# Designing a minibinder against Avd

The target was the diversity-generating retroelement protein Avd from Selenomonadales.

Target sequence: MTTTRSELFGNAKNPLILQTKFEEIQAYTHDALWQFPKKERFLLCAQIRETVEAAMHEIIRFRMKYYKKTSLQDLDIEIEYLRTLVREAHKQKYISTGKRMEWIAHLDEAGRIVGGLKKYYASKAADGKQGG

Starting binder sequence: MSEKLKVVVRILAAMANTITNERSRKKLVKILMRYLGFTEKQANEIIDRILKLPGKKSPEEVEKIIEEFMQ

Co-folded model of the target and the binder:
């Protein structure tokens, strides 16, 4: 799914796109972690799961209409943590290069959605309106 | 401990090369506390030292800093 500029700016009326994308990432992550070695269950796997959950929490905060800009900034950080952890999993050979590329593509799409929203709410603040 | 240290070192090095704000800093502090057992004060000092490294932070340099606090 490719997110256009028009779709990003229309997301103020349909906040489900960001949440839906992260639900896809959560499902993808759940399946991908199945392959990780047992020794990583409470280390790398746990850190990846916790980061996905932290991102979902920030999406909830974003939807509550308070602190929109902060929630998007924090979500962007969680996405970058996820990219870092996915690259580490690939370095350790827990996932194939194809799997890494696919997982990163999901995260990059989420990042583009967040980036568009950050610009949208920055524009609203400059116009004297508070989006959050 | 050696496996935990390896994971933490790789994560910290990678993130320190990209992360500069207070929220991302707090996340790295929590990683040090949870996985390596440092106090919040120690973890903050470790992160300060890592962020002051010149240029790209290598896992080797990060590990050296962390090992100083494990004495």
């Amino acid at each position: 799914m490719t997110t256009t500029r028009s779709e990003l700016f229309g997301n103020a009326k349909n906040p489900l796109i960001l949440q839906t994308k992260f639900e896809e990432i959560q499902a993808y992550t759940h399946d991908a972690l199945w392959q990780f070695p047992k020794k990583e269950r409470f280390l790398l796997c746990a850190q990846i799961r916790e980061t996905v959950e932290a991102a979902m929490h920030e999406i909830i905060r974003f939807r509550m209409k308070y602190y929109k800009k902060t929630s998007l900034q924090d979500l962007d950080i969680e996405i970058e943590y996820l990219r870092t952890l996915v690259r580490e999993a690939h370095k350790q050979k827990y996932i194939s290069t194809g799997k890494r590329m696919e997982w990163i593509a999901h995260l990059d799409e989420a990042g583009r959605i967040v980036g568009g929203l950050k610009k949208y709410y920055a524009s609203k603040a400059a116009d004297g309106k508070q989006g959050g | 401990m050696s496996e935990k240290l390896k994971v933490v070192v790789r994560i910290l090095a990678a993130m320190a090369n990209t992360i500069t704000n207070e929220r991302s800093r707090k996340k790295l502090v929590k990683i040090l506390m949870r996985y390596l057992g440092f106090t919040e004060k120690q973890a903050n000092e470790i992160i300060d030292r890592i962020l002051k490294l010149p240029g790209k932070k290598s896992p080797e340099e990060v590990e050296k800093i962390i090992e100083e606090f494990m004495q």

Every structure and every change in binding described here was computed from predicted interfaces rather than measured.

## The binder's first two helices

The first candidate combined E3R and A14K in the binder's first helix with N21Y in the following loop. The starting binder could not be placed reliably on Avd, so its residues had no known partners. The modelled interaction got weaker. This candidate had no dependable placement either, and the starting design remained the parent sequence, the one on which further replacements were made.

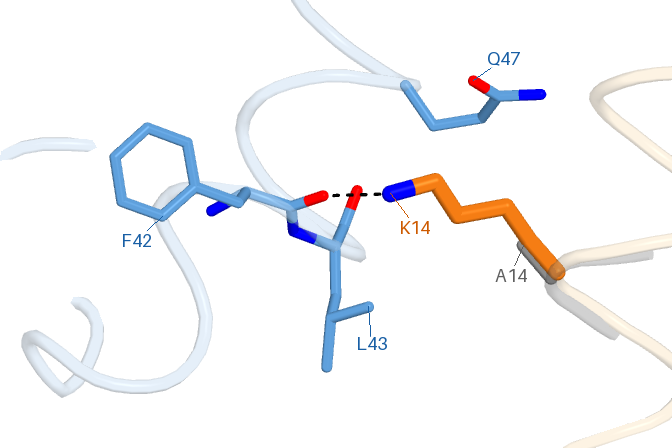
A14K near target F42, L43 and Q47, with the parent overlaid on the candidate, the old side chain in gray, the new one in orange and target residues in blue. Throughout, dashed lines are the polar contacts of just the one model drawn; the description keeps to bonds found in a majority of the models.

Next came V7M in the first helix, with R23K and K27E in the second, again at positions without established contacts. The set was predicted to be damaging. The binder's position stayed uncertain, leaving no contacts to explain why.

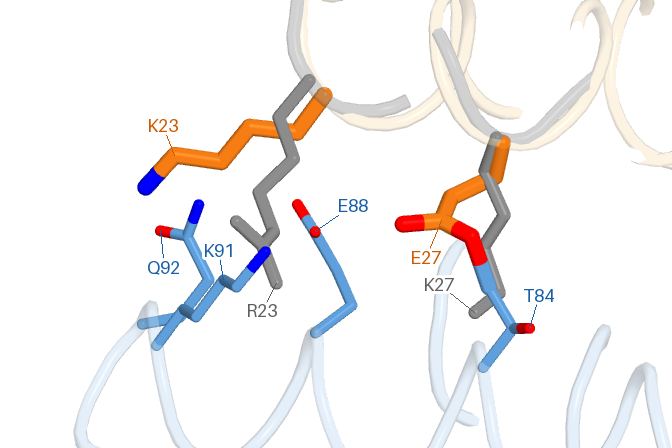
R23K and K27E in an overlay, with target T84, E88, K91 and Q92.

S24Q, R34E and Y35A all changed the second helix. Together they were predicted to be tolerated, with no real gain, and were not kept. This candidate did settle into a defined position: binder Q24 lay against target I77 and Y81 and hydrogen-bonded to target E78. Binder E34 found no lasting partner, and A35 only grazed target L43.

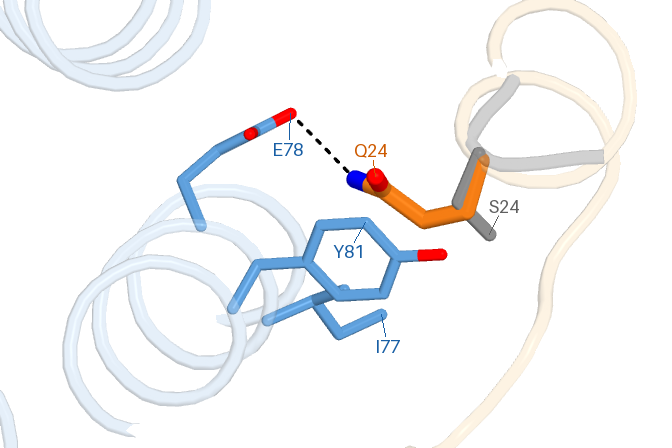
S24Q in an overlay, with target I77, E78 and Y81.

T18H alone exchanged a small threonine in the first helix for a histidine ring. It was inferior by the score. Neither version of the complex was certain enough to suggest a cause.

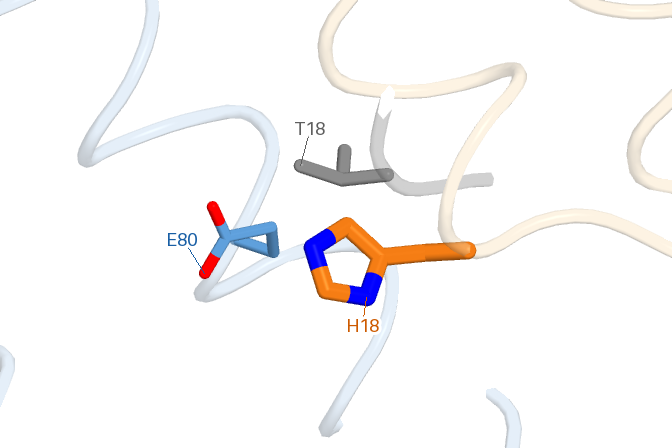
T18H beside target E80.

Another candidate removed a charge from the first helix with K4L and added two to the second with I31R and Y35E. The modelled interaction weakened. Losing two largely nonpolar side chains from one helix may have hurt, but without a reliable placement that remained a guess.

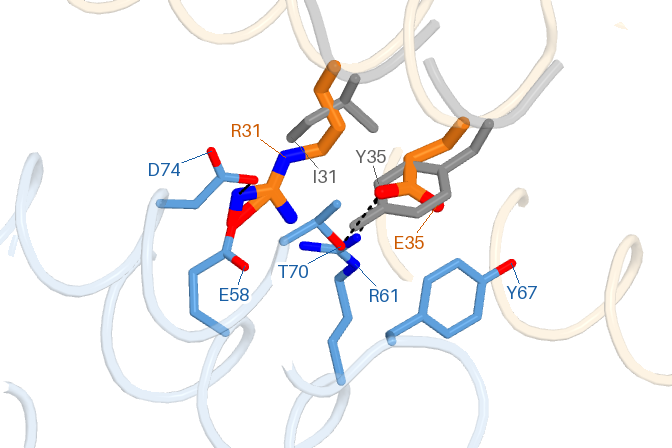
Y35E and I31R in an overlay, with target E58, R61, Y67, T70 and D74.

E3Q and R23I each removed a charge from the binder and were tried together with T18H. This combination was predicted to be damaging. It yielded no trustworthy contacts to interpret, and the parent sequence stayed as it was.

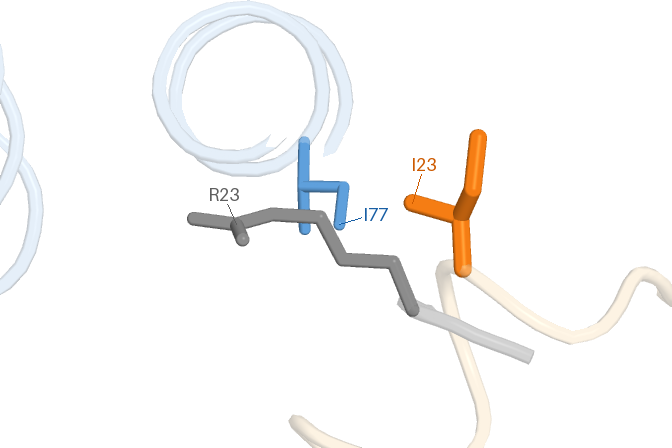
R23I in an overlay, with target I77.

E3Q was then combined with S24F and I31L in the second helix, where the old residues likewise had no known partners. The modelled interaction became much stronger, and this candidate became the parent sequence. Binder Q3 rested against target K39 and hydrogen-bonded to target E40, binder F24 covered target I77 and Y81, and binder L31 met target Q47. Covering that nonpolar patch and removing a negative charge beside target E40 were both plausible benefits, though no one replacement could be credited.

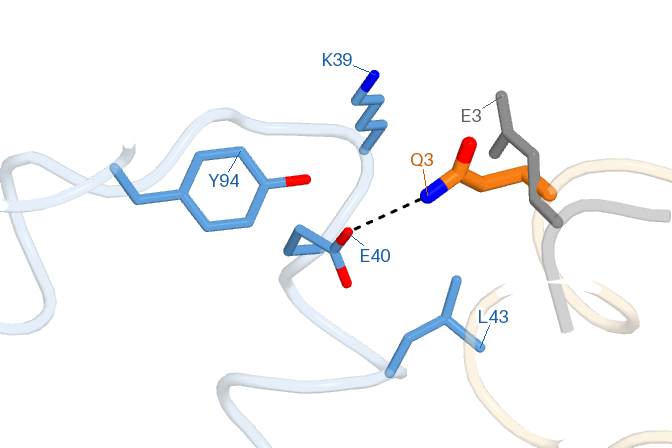
E3Q among target K39, E40, L43 and Y94.

## Around target E88 and L43

R10N shortened a first-helix arginine that had formed a salt bridge with target E88 and leaned on target Q92. The result was far superior by the score and was carried forward. Binder N10 touched target E88 and hydrogen-bonded to it. Nearby, binder Q3 gained hydrogen bonds to target Q92 and Y94 and binder V7 reached target E88, while some contacts with target K39 and L43 disappeared. The shorter side chain may have let this version of the helix sit more favorably, outweighing the lost salt bridge.

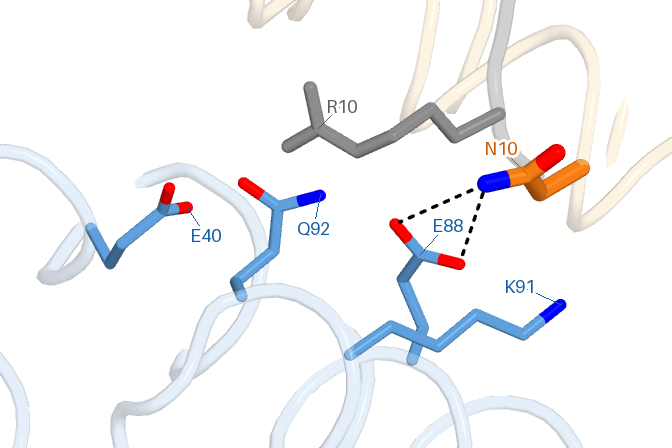
R10N with target E40, E88, K91 and Q92.

L28Y, R34S and Y35K altered three contacts of the second helix. Binder L28 had lain against target Y81, and binder R34 had paired with target E50. Binder Y35 had touched target L43 while hydrogen-bonding to target E40 and the backbone of target L44. The replacements were predicted to be severely damaging and were dropped. The binder no longer had a clear placement, perhaps because several anchors were disturbed at once.

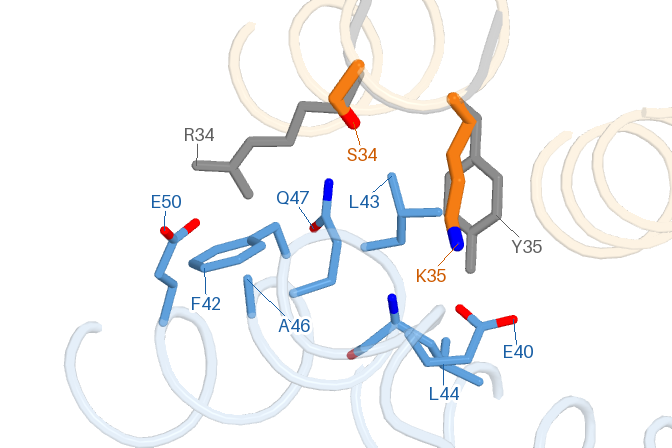
Y35K and R34S overlaid on the parent's pose, near target E40, L43, L44 and E50.

N10Q added one methylene to the side chain bonded to target E88. The modelled interaction got much weaker, so asparagine stayed. Binder Q10 hydrogen-bonded to target K91 instead, and binder Q3 traded its bond with target E40 for one with target K39. Since both side chains end in an amide, the difference probably lay in where that group landed.

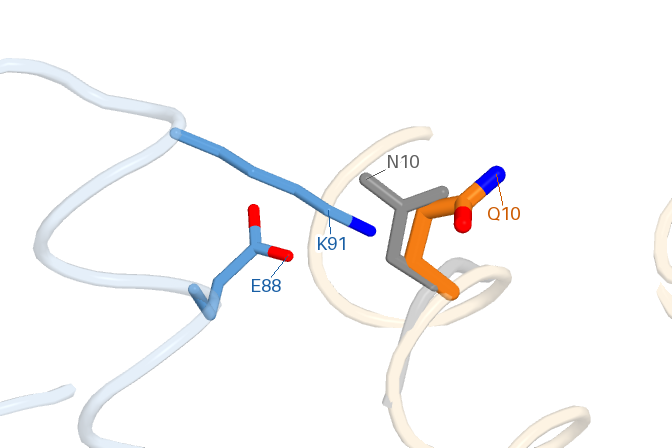
N10Q with target E88 and K91.

The next candidate carried N10R, A14Y and Y35L. In the parent sequence, N10 had bonded to target E88, A14 had brushed target T84, and Y35 had engaged target E40, L43 and L44. It proved far inferior by the score and was discarded. No reliable placement emerged, so crowding by the new tyrosine and the loss of hydrogen bonds were only possible explanations.

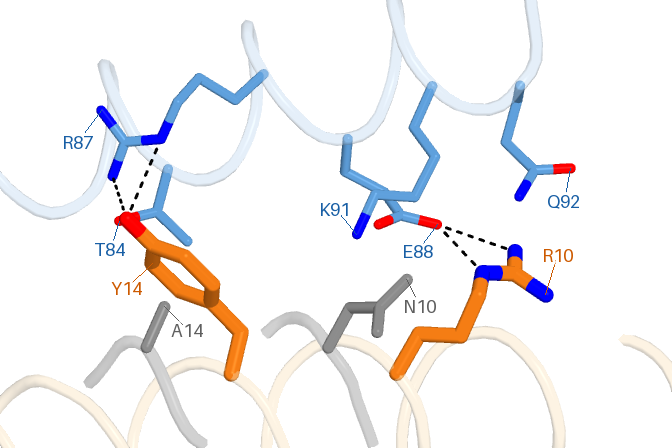
N10R and A14Y with target T84, R87, E88, K91 and Q92.

## The two ends of the interface, near target Q92 and I77

V7I and T18H enlarged two first-helix residues, the valine having contacted target E88 and Q92 and the threonine target I77. The pair was predicted to be advantageous and entered the parent sequence. Both new residues kept those partners, while binder Q3 switched a hydrogen bond from target E40 to K39. These contacts did not clearly explain the gain. T18H alone had been unfavorable in the starting design, so either V7I compensated or the histidine suited its new surroundings.

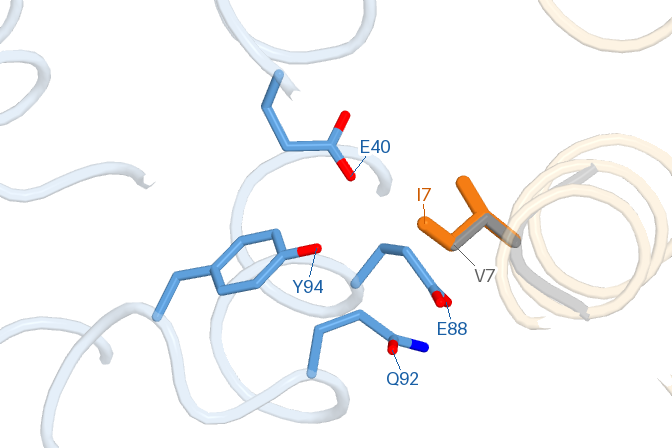
V7I with target E40, E88, Q92 and Y94.

Q3H was tried with F24A and Y35A. Binder Q3 had hydrogen-bonded to target K39, Q92 and Y94, binder F24 had covered target I77 and Y81, and binder Y35 had held target E40, L43 and L44. The modelled interaction grew stronger, and all three replacements were kept.

Binder H3 lay against target K39 and E40, hydrogen-bonding to the latter. Binder A24 still touched target I77, while A35 only skimmed target L43. Binder I7 now reached target L43 and L44 and binder R23 reached target E58, although binder I11 and N21 lost contacts with target E88 and D74, respectively. Removing two bulky rings may have let neighboring side chains move in, but the histidine could also have contributed.

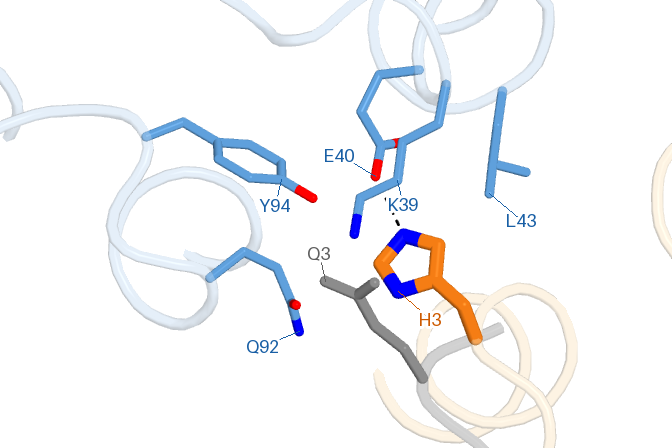
Q3H among target K39, E40, L43, Q92 and Y94.

## From target E88 along the helix to E80

N10R, this time alone, replaced the asparagine bonded to target E88. It was predicted to be tolerated, with no clear change, and the parent sequence kept N10. Binder R10 formed a salt bridge with target E88 and touched target K91, while binder H3 lost its packing against target K39 and E40. Asparagine's earlier large advantage therefore seemed to depend on the surrounding residues.

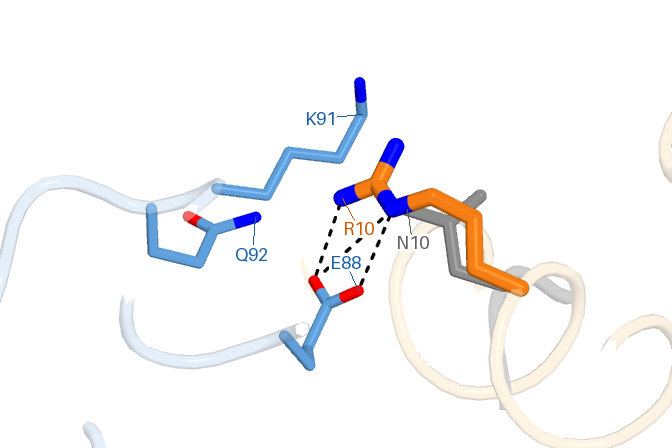
N10R with target E88, K91 and Q92.

I7V trimmed a side chain that had contacted target L43, L44, E88 and Q92. The candidate was about level by the score, and isoleucine stayed. Valine retained only target L43 and L44, suggesting that the two leucines supplied most of the useful contact at this stage.

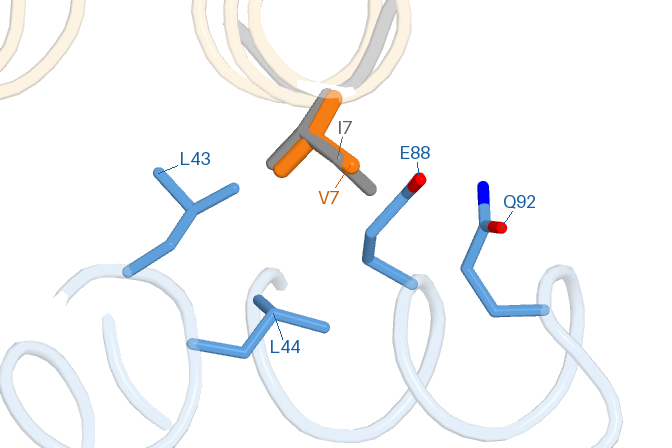
I7V with target L43, L44, E88 and Q92.

A24K put a long, charged side chain in place of the alanine touching target I77. The modelled interaction became weaker, and the replacement was dropped. The lysine kept that contact and added a salt bridge to target E80, but binder H18 lost its contact with target E80 and binder I7 lost target L44. The new charge pair may not have repaid those losses and the cost of drawing lysine out of water.

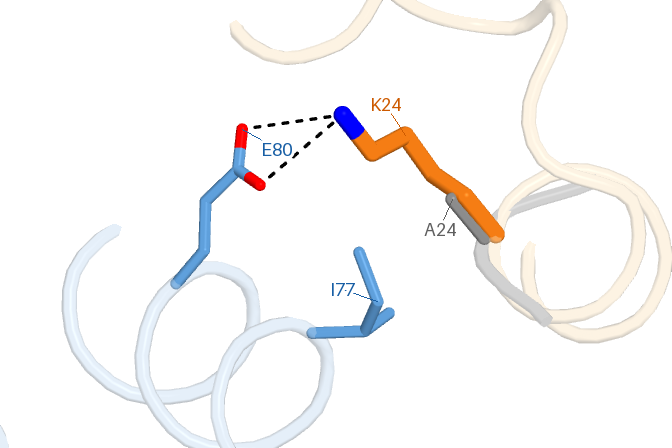
A24K with target I77 and E80.

H18Y changed a ring that by now rested on target E80, and E67K reversed a fourth-helix charge with no stable target partner. The modelled interaction was essentially unchanged, and neither was adopted. Binder Y18 also rested on target E80 and binder K67 remained unengaged, consistent with one ring standing in for another.

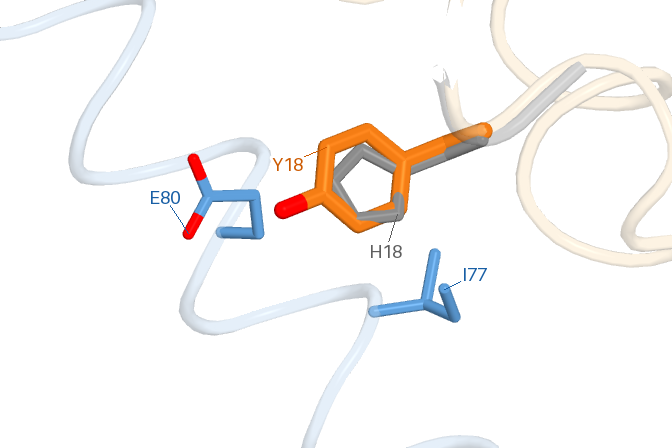
H18Y with target I77 and E80.

## The whole interface

The best design was the candidate that introduced Q3H, F24A and Y35A. It was far superior to the start by the score and had a confidently predicted interface. Its net replacements were E3H, V7I, R10N, T18H, S24A, I31L and Y35A.

Final binder sequence: MSHKLKIVVNILAAMANHITNERARKKLVKLLMRALGFTEKQANEIIDRILKLPGKKSPEEVEKIIEEFMQ

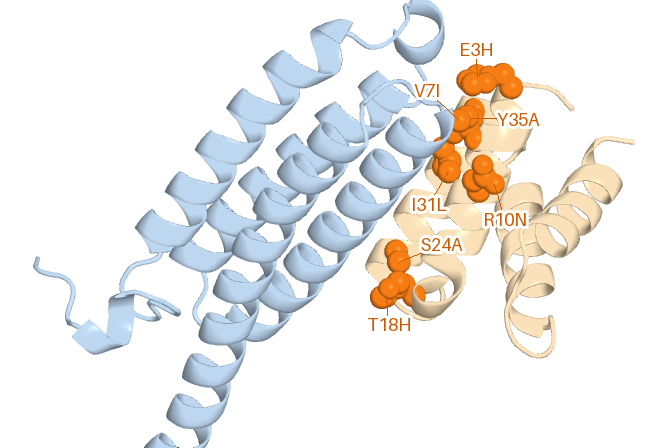
The final complex, with the target in pale blue, the binder in pale orange and side chains that differ from the start as orange spheres.

Along the binder's first helix, the predictions favored a neutral hydrogen-bonding residue at position 3, beside target K39 and E40, and isoleucine or valine at position 7, against target L43 and L44. Asparagine was the most dependable choice at position 10, facing target E88, with arginine matching it only in the final background. Binder I11 and M15 supplied nonpolar contact around target Y81, T84 and L85, though neither was varied. Either histidine or tyrosine appeared to fit position 18.

On the second helix, the favored design had alanine at position 24 against target I77, leucine at 31 against target Q47, and no need for a ring at 35. Positive side chains met the target's acidic residues: binder R23 paired with target E58, D74 and E78 despite the nearby target R61, binder K27 with target E78, and binder R34 with target E50. Their individual contributions were never isolated.

The predictions argued against glutamine at binder position 10, lysine at 24, and the combinations containing tyrosine at 14 or 28. Overall they favored side chains that fitted together with their neighbors, and an extra salt bridge was no guarantee of stronger predicted binding.